A nanobody against the damage-inducible protein DinB

The target was DinB, a damage-inducible protein from Bacteroidota. The site lay on its helices, where exposed hydrophobic side chains were bordered by acidic and polar ones. All structures and outcomes described here were computed, and none was checked by experiment.

Target sequence: MHLQNLTTRFIRYNLWANERLASWLMTVDRNILYEKTGSSFGTIDRTLQHMLSAQIYWLTLFTKGQITEFSQPIRENAVDQIIADLIISSQQLIDGLSVLNEQQLTERIKVSDSTQSRYEYILHIVNHGSYHRGQVVTMCRALGITGEIPVTDYDAYLWWIENM

Starting nanobody: DVQLQASGGGSVQAGGSLRLSCVASQNIPRNFIVGWYRQVPGSQRERVALIVRDVANYAGSVEGRFTISRDNAKNSIYLQMNNLKPEDSAVYYCRALGLNDYWGQGTQVTVSS

Predicted structure:
Amino acid sequence: MHLQNLTTRFIRYNLWANERLASWLMTVDRNILYEKTGSSFGTIDRTLQHMLSAQIYWLTLFTKGQITEFSQPIRENAVDQIIADLIISSQQLIDGLSVLNEQQLTERIKVSDSTQSRYEYILHIVNHGSYHRGQVVTMCRALGITGEIPVTDYDAYLWWIENM
Amino acid sequence: DVQLQASGGGSVQAGGSLRLSCVASQNIPRNFIVGWYRQVPGSQRERVALIVRDVANYAGSVEGRFTISRDNAKNSIYLQMNNLKPEDSAVYYCRALGLNDYWGQGTQVTVSS
């Protein structure tokens, strides 16, 4: 398996998973997305904002050649804008990262206090998304949302692409 | 099963306007994310515009020139395209994303210089 094919498939999964979560969140009463929980970010919308901020950070770093801190945080937006931007930034990550060749993917780069191959940071981007999608589902359940929540597991994505 | 039918494409000279329509076979709930995408041969589909509830979002290349709207009473999604450029030539697809992901079959837009 070529590293480029692996990383491209994984970053495409990230979009697919975010779109499924987003479409499901649109069925949830909007007020619930602002309800306080015992989570690290307090609410679902703040968790989504964190996911968005992280995606924009990595997108900016990889596509503009700059290392950026969150020294100017993204302005607080209504949750619908956050959802739209999460989808948009997920597609932009595909566009920017799927063009990296094997040599670029294996090149080690310094980001903050860490030095890792680019492909490791791509794995982090997608893993970070999965981590917080799990938190969002848990917060929804804690706030009393019942019924089926769309499966966003990576193997569900693999089944989906084979059965399209 | 929702079927989306896109129409309103055609040929136009640069600077012209077109209005695309997308009619759904049944009601598109307001909580669906709706949009327009476009594709030229050999490329991936690219986002043109999205609506998330009341929030419209545009690709930078079309912002200020294109307007997305929806009319839930008519089960329709629209794309008003003004000041068209040759690089806008593509097949345009409407999309309705909810628990299922529905795509129209596309309508060709050709902009001549």

Residues were numbered sequentially along each chain, without an antibody numbering scheme. Every replacement was made in the nanobody, and each variant was compared with its parent, the best design up to that point.

Ile33Trp + Leu97His was expected to be a much weaker binder. Ile33 in CDR1 had rested on the target's Ala22 and Met26, and Leu97 in CDR3 on its Glu19. The variant had no reliable docked position. Crowding by the rings was plausible, but neither could be blamed alone.

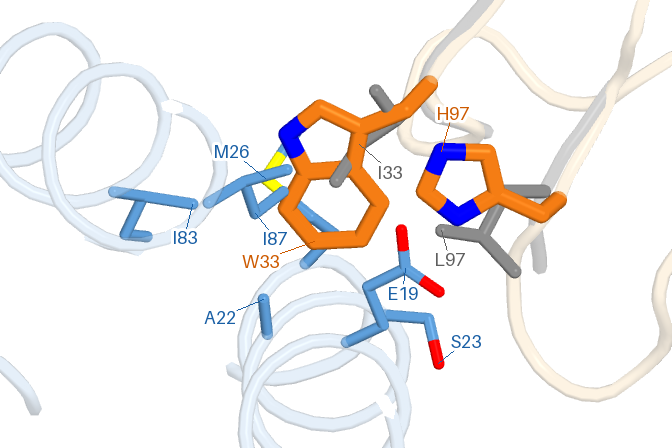
Ile33Trp + Leu97His, laid onto the parent's pose near target Glu19, Ala22 and Met26, with old side chains gray, new ones orange and target residues blue. Each close-up shows one of several predicted models, with close polar atoms joined by dashes; the text goes by what most predictions agree on, which may be fewer bonds.

Val55Ala + Ala56Ile, in CDR2, was expected to help and became the parent. Ala55 kept valine's contacts with target Asp80 and Gln81, while position 56 made no lasting contact before or after. The nanobody's Leu50 gained target Ala84, although its Asp101 neared the like-charged target Glu19. A subtle reseating may have explained the gain.

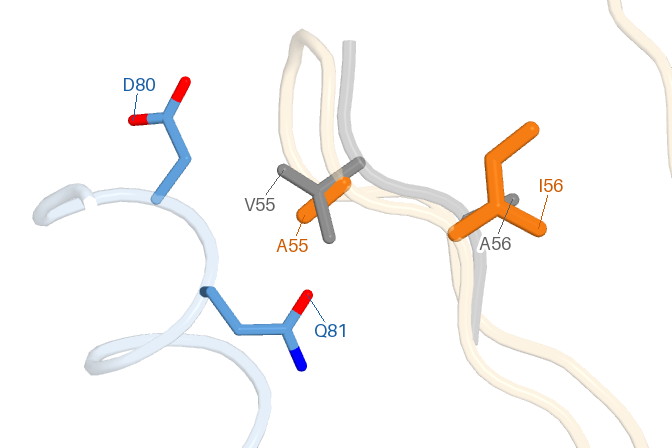
Val55Ala + Ala56Ile beside target Asp80 and Gln81.

Arg53Asn + Leu99Trp was expected to hurt badly. Arg53 in CDR2 had lain against target Met26 and Arg30 and formed a salt bridge with Asp80, while Leu99 in CDR3 had touched target Trp24. No dependable complex emerged, leaving the cause unresolved.

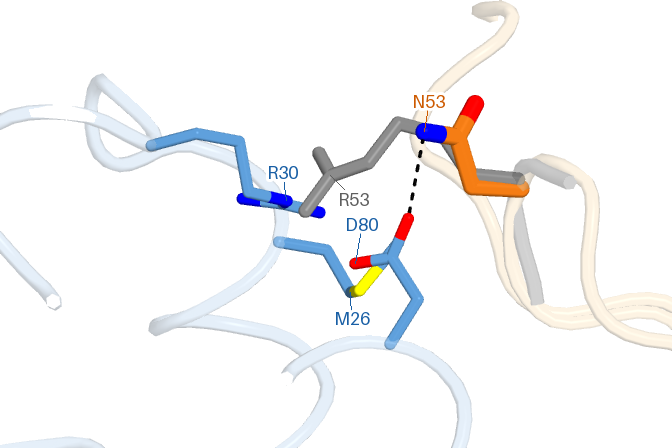
Arg53Asn near target Met26, Arg30 and Asp80.

Leu97Tyr + Gly98Asn was also expected to be a far weaker binder. In the parent, Leu97 met target Glu19 and the Gly98 backbone hydrogen-bonded to target Ser23. The variant could not be placed with confidence, perhaps because this stretch of CDR3 had little room for larger residues.

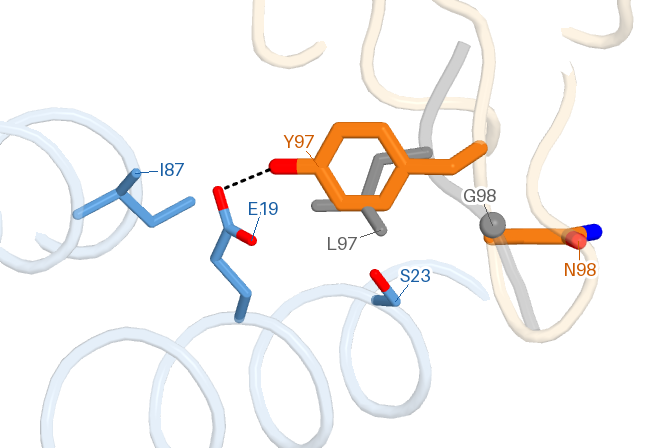
Leu97Tyr + Gly98Asn near target Glu19 and Ser23.

Ile33Thr + Leu99Arg was expected to hurt greatly. Polar side chains replaced hydrophobic ones that had touched target Met26 and Trp24, respectively. The docking became uncertain, and either loss could have been responsible.

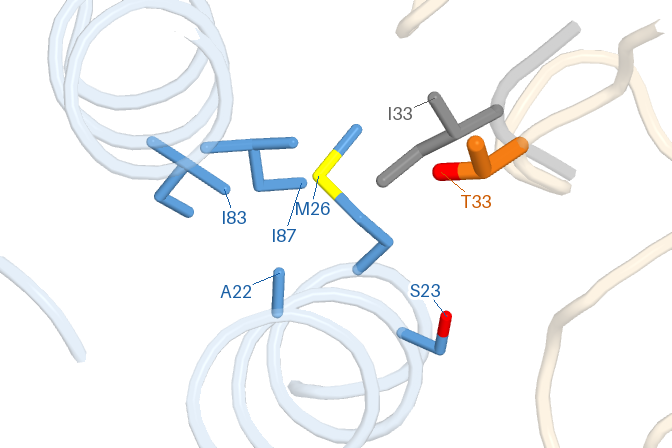
Ile33Thr near target Ala22, Met26 and Ile87.

Asn31Met, in CDR1, was expected to give a weaker binder. Asparagine had leaned on target Met26, whereas methionine found no consistent partner. A more hydrophobic side chain evidently did not guarantee better packing.

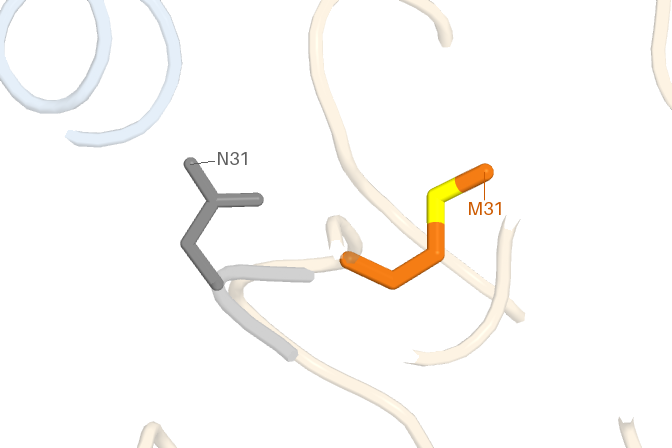
Asn31Met, with the parent laid onto the new pose and no target residue close enough to draw.

Pro29Gly + Leu99Arg was expected to be a much stronger binder and was carried forward. Neither residue at CDR1 position 29 held a target contact, and Arg99 gave up leucine's contact with target Trp24. The nanobody's Arg30 even approached the target's own Arg30. These contacts did not explain the gain, though glycine may have relaxed the loop. Arg99's acceptance here cast suspicion on Thr33 in the earlier pair.

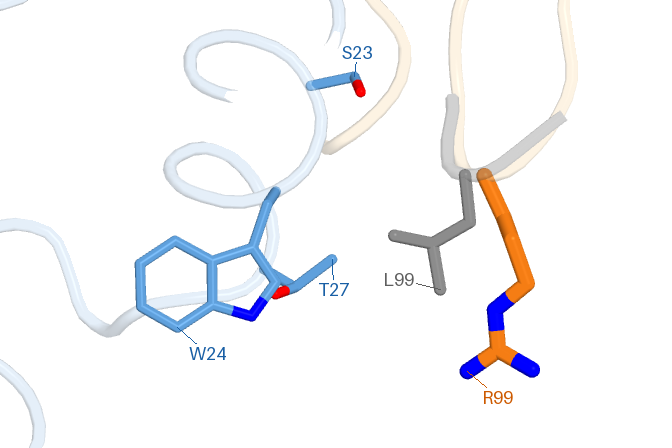
Leu99Arg near target Ser23, Trp24 and Thr27.

Val52Ile + Asp54Glu, in CDR2, was expected to hurt severely. Ile52 retained valine's contacts with target Met26, Asp80 and Ala84 but lost Ile83. Asp54 had formed a salt bridge with target Arg30 and a backbone hydrogen bond to Asp80, whereas Glu54 only lay against target Asn77. The nanobody's Asn31 gained target Thr27, but the longer side chains apparently spoiled a close fit.

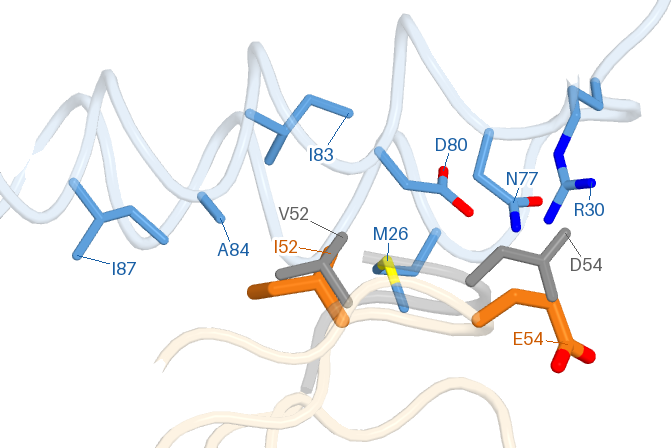
Val52Ile + Asp54Glu among target Met26, Arg30, Asn77, Asp80 and Ile83.

With Arg53Gly alone, the design was expected to be a stronger binder, and it became the parent. Glycine merely grazed target Met26 and Asp80, and the nanobody shifted. The salt bridge to target Asp80 disappeared, but so did the repulsion from target Arg30. That relief, or a freer backbone, may have outweighed the loss.

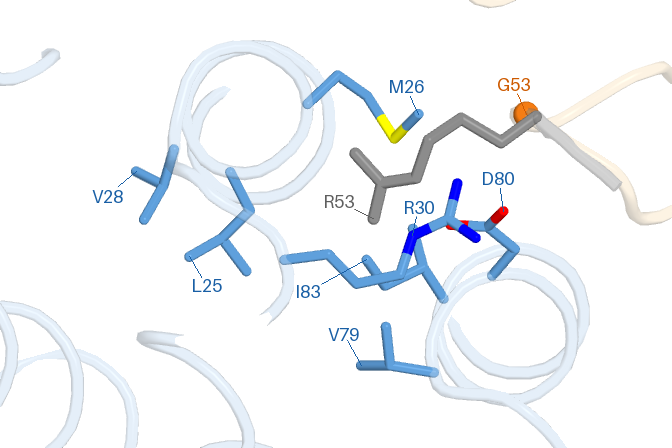
Arg53Gly near target Met26, Arg30 and Asp80.

Asp54Gly + Gly98Arg was expected to hurt substantially. Both backbone hydrogen bonds survived, from position 54 to target Asp80 and from 98 to target Ser23, and a like-charge pairing with Asp80 was removed. The nanobody moved, but the contacts offered no clear reason for the decline.

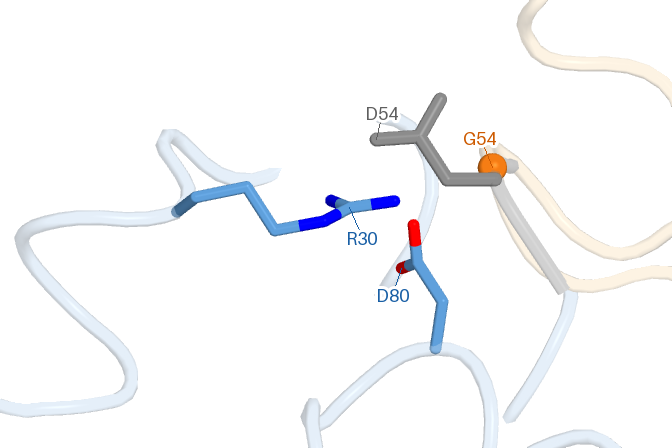
Asp54Gly near target Arg30 and Asp80.

Ala55Tyr was expected to make little difference, and the parent was retained. Tyrosine kept the contacts with target Asp80 and Gln81 and reached Ala84 in a shifted pose. The position seemed to accommodate a ring without profiting from it.

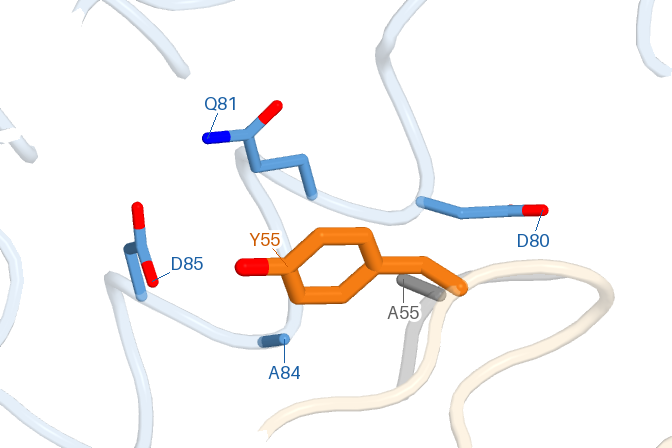
Ala55Tyr beside target Asp80, Gln81 and Ala84.

For Ala55His + Leu97Thr, the expectation was a much weaker binder. His55 still met target Asp80 and Gln81, but Thr97 exchanged leucine's packing on target Glu19 for a backbone hydrogen bond to Ser23. The pose changed, and framework Arg47 formed a salt bridge with target Glu69. Since position 55 had tolerated a ring, losing Leu97 was the likelier cause.

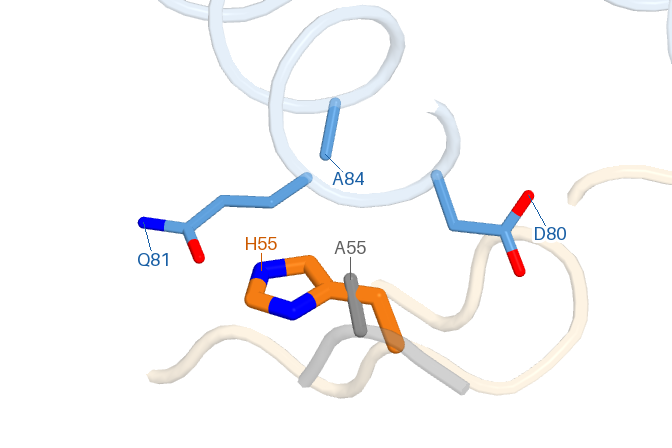
Ala55His beside target Asp80, Gln81 and Ala84.

Ile33Leu by itself was expected to hurt sharply. Isoleucine had spanned target Ala22, Met26 and Ile87, whereas leucine reached only Met26. Because the two are isomers, this hydrophobic patch appeared to select for shape, including branching close to the backbone.

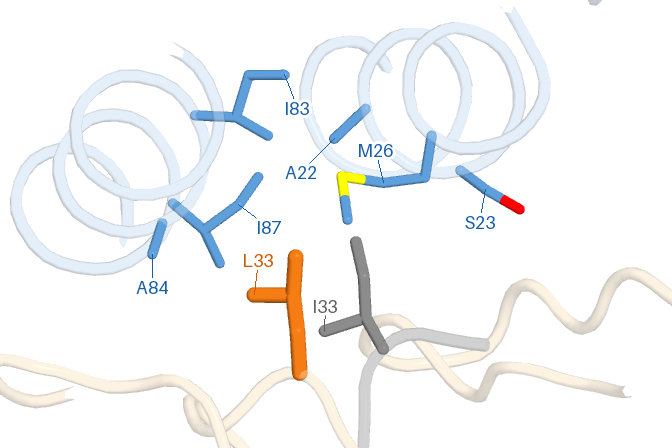
Ile33Leu among target Ala22, Met26 and Ile87.

Ala55Thr + Leu97Tyr was expected to be a far weaker binder. Thr55 still touched target Asp80 and Gln81, and Tyr97 still touched target Glu19. With the same partners retained, the loss had no evident explanation.

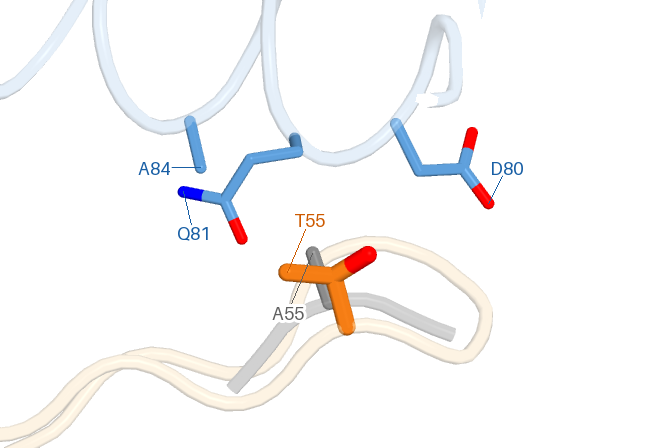
Ala55Thr beside target Asp80, Gln81 and Ala84.

Asn57Val + Gly98Arg was expected to hurt. At the end of CDR2, valine preserved the packing on target Ile88 but could not make asparagine's hydrogen bond to Gln81. Arg98 kept the backbone bond to target Ser23 as the nanobody shifted. Either the missing bond or the added bulk could have mattered.

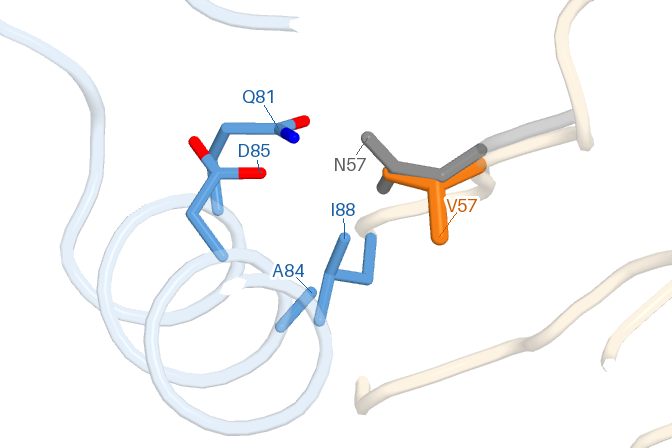
Asn57Val near target Gln81 and Ile88.

Asn31Thr + Leu97His was expected to yield a weaker binder. Position 31 moved from target Met26 and Thr27 to Ile88 and Gln91. Position 97 left target Glu19 for Asp80, Gln81 and Ala84, hydrogen-bonding to Gln81. Such different partners suggested a different way of docking.

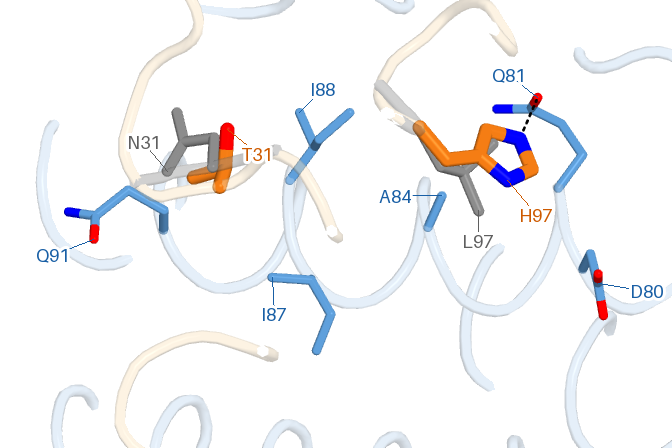
Asn31Thr + Leu97His, with the parent laid onto the new pose, near target Asp80, Gln81, Ile88 and Gln91.

Arg30Lys + Ala55Thr was expected to hurt considerably. The nanobody's Arg30, in CDR1, had brushed target Met26 and Asp80, while lysine brushed only Met26. Thr55 kept alanine's partners, the pose shifted, and framework Arg47 paired with target Glu69. These modest contact changes did not account for so large a loss.

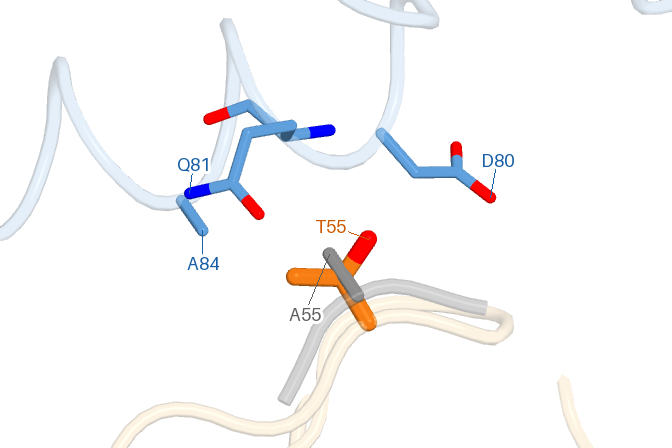
Ala55Thr near target Asp80, Gln81 and Ala84.

The best design carried Pro29Gly + Arg53Gly + Val55Ala + Ala56Ile + Leu99Arg. Its interface was modelled with confidence, and it was expected to be a much stronger binder than the starting nanobody.

Final nanobody: DVQLQASGGGSVQAGGSLRLSCVASQNIGRNFIVGWYRQVPGSQRERVALIVGDAINYAGSVEGRFTISRDNAKNSIYLQMNNLKPEDSAVYYCRALGRNDYWGQGTQVTVSS

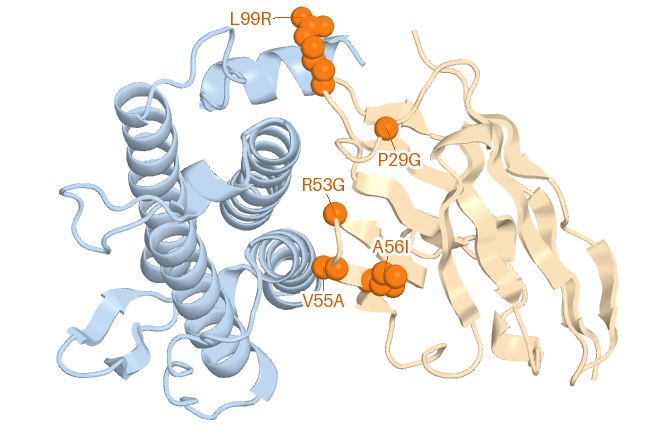
The final complex, with the target pale blue, the nanobody pale orange and side chains that differ from the start as orange spheres.

The predictions favored compact, branched hydrophobic side chains at the center of the site: nanobody Ile33 on target Ala22, Met26 and Ile87, and Val52 on target Met26, Ile83 and Ala84. Leu50 and Arg47 covered target Ile88. Around this core, nanobody Asn31 lay on target Met26 and Thr27, while Asn57 and the Asp54 backbone hydrogen-bonded to target Gln81 and Asp80, respectively. In CDR3, Arg95 supplied a salt bridge to target Glu19, Leu97 packed against the same residue, and the Gly98 backbone bonded to target Ser23.

The predictions also favored glycine over arginine at nanobody position 53, near the target's Arg30, and an alanine sufficed at 55. Gly29 with Arg99, and Ala55 with Ile56, were supported only as pairs. Leucine at 33 and methionine at 31 were disfavored individually. Every variant that replaced Val52, Asp54, Asn57, Leu97 or Gly98 also fared worse, although always alongside another replacement, so the predictions gave tentative grounds for leaving those residues alone.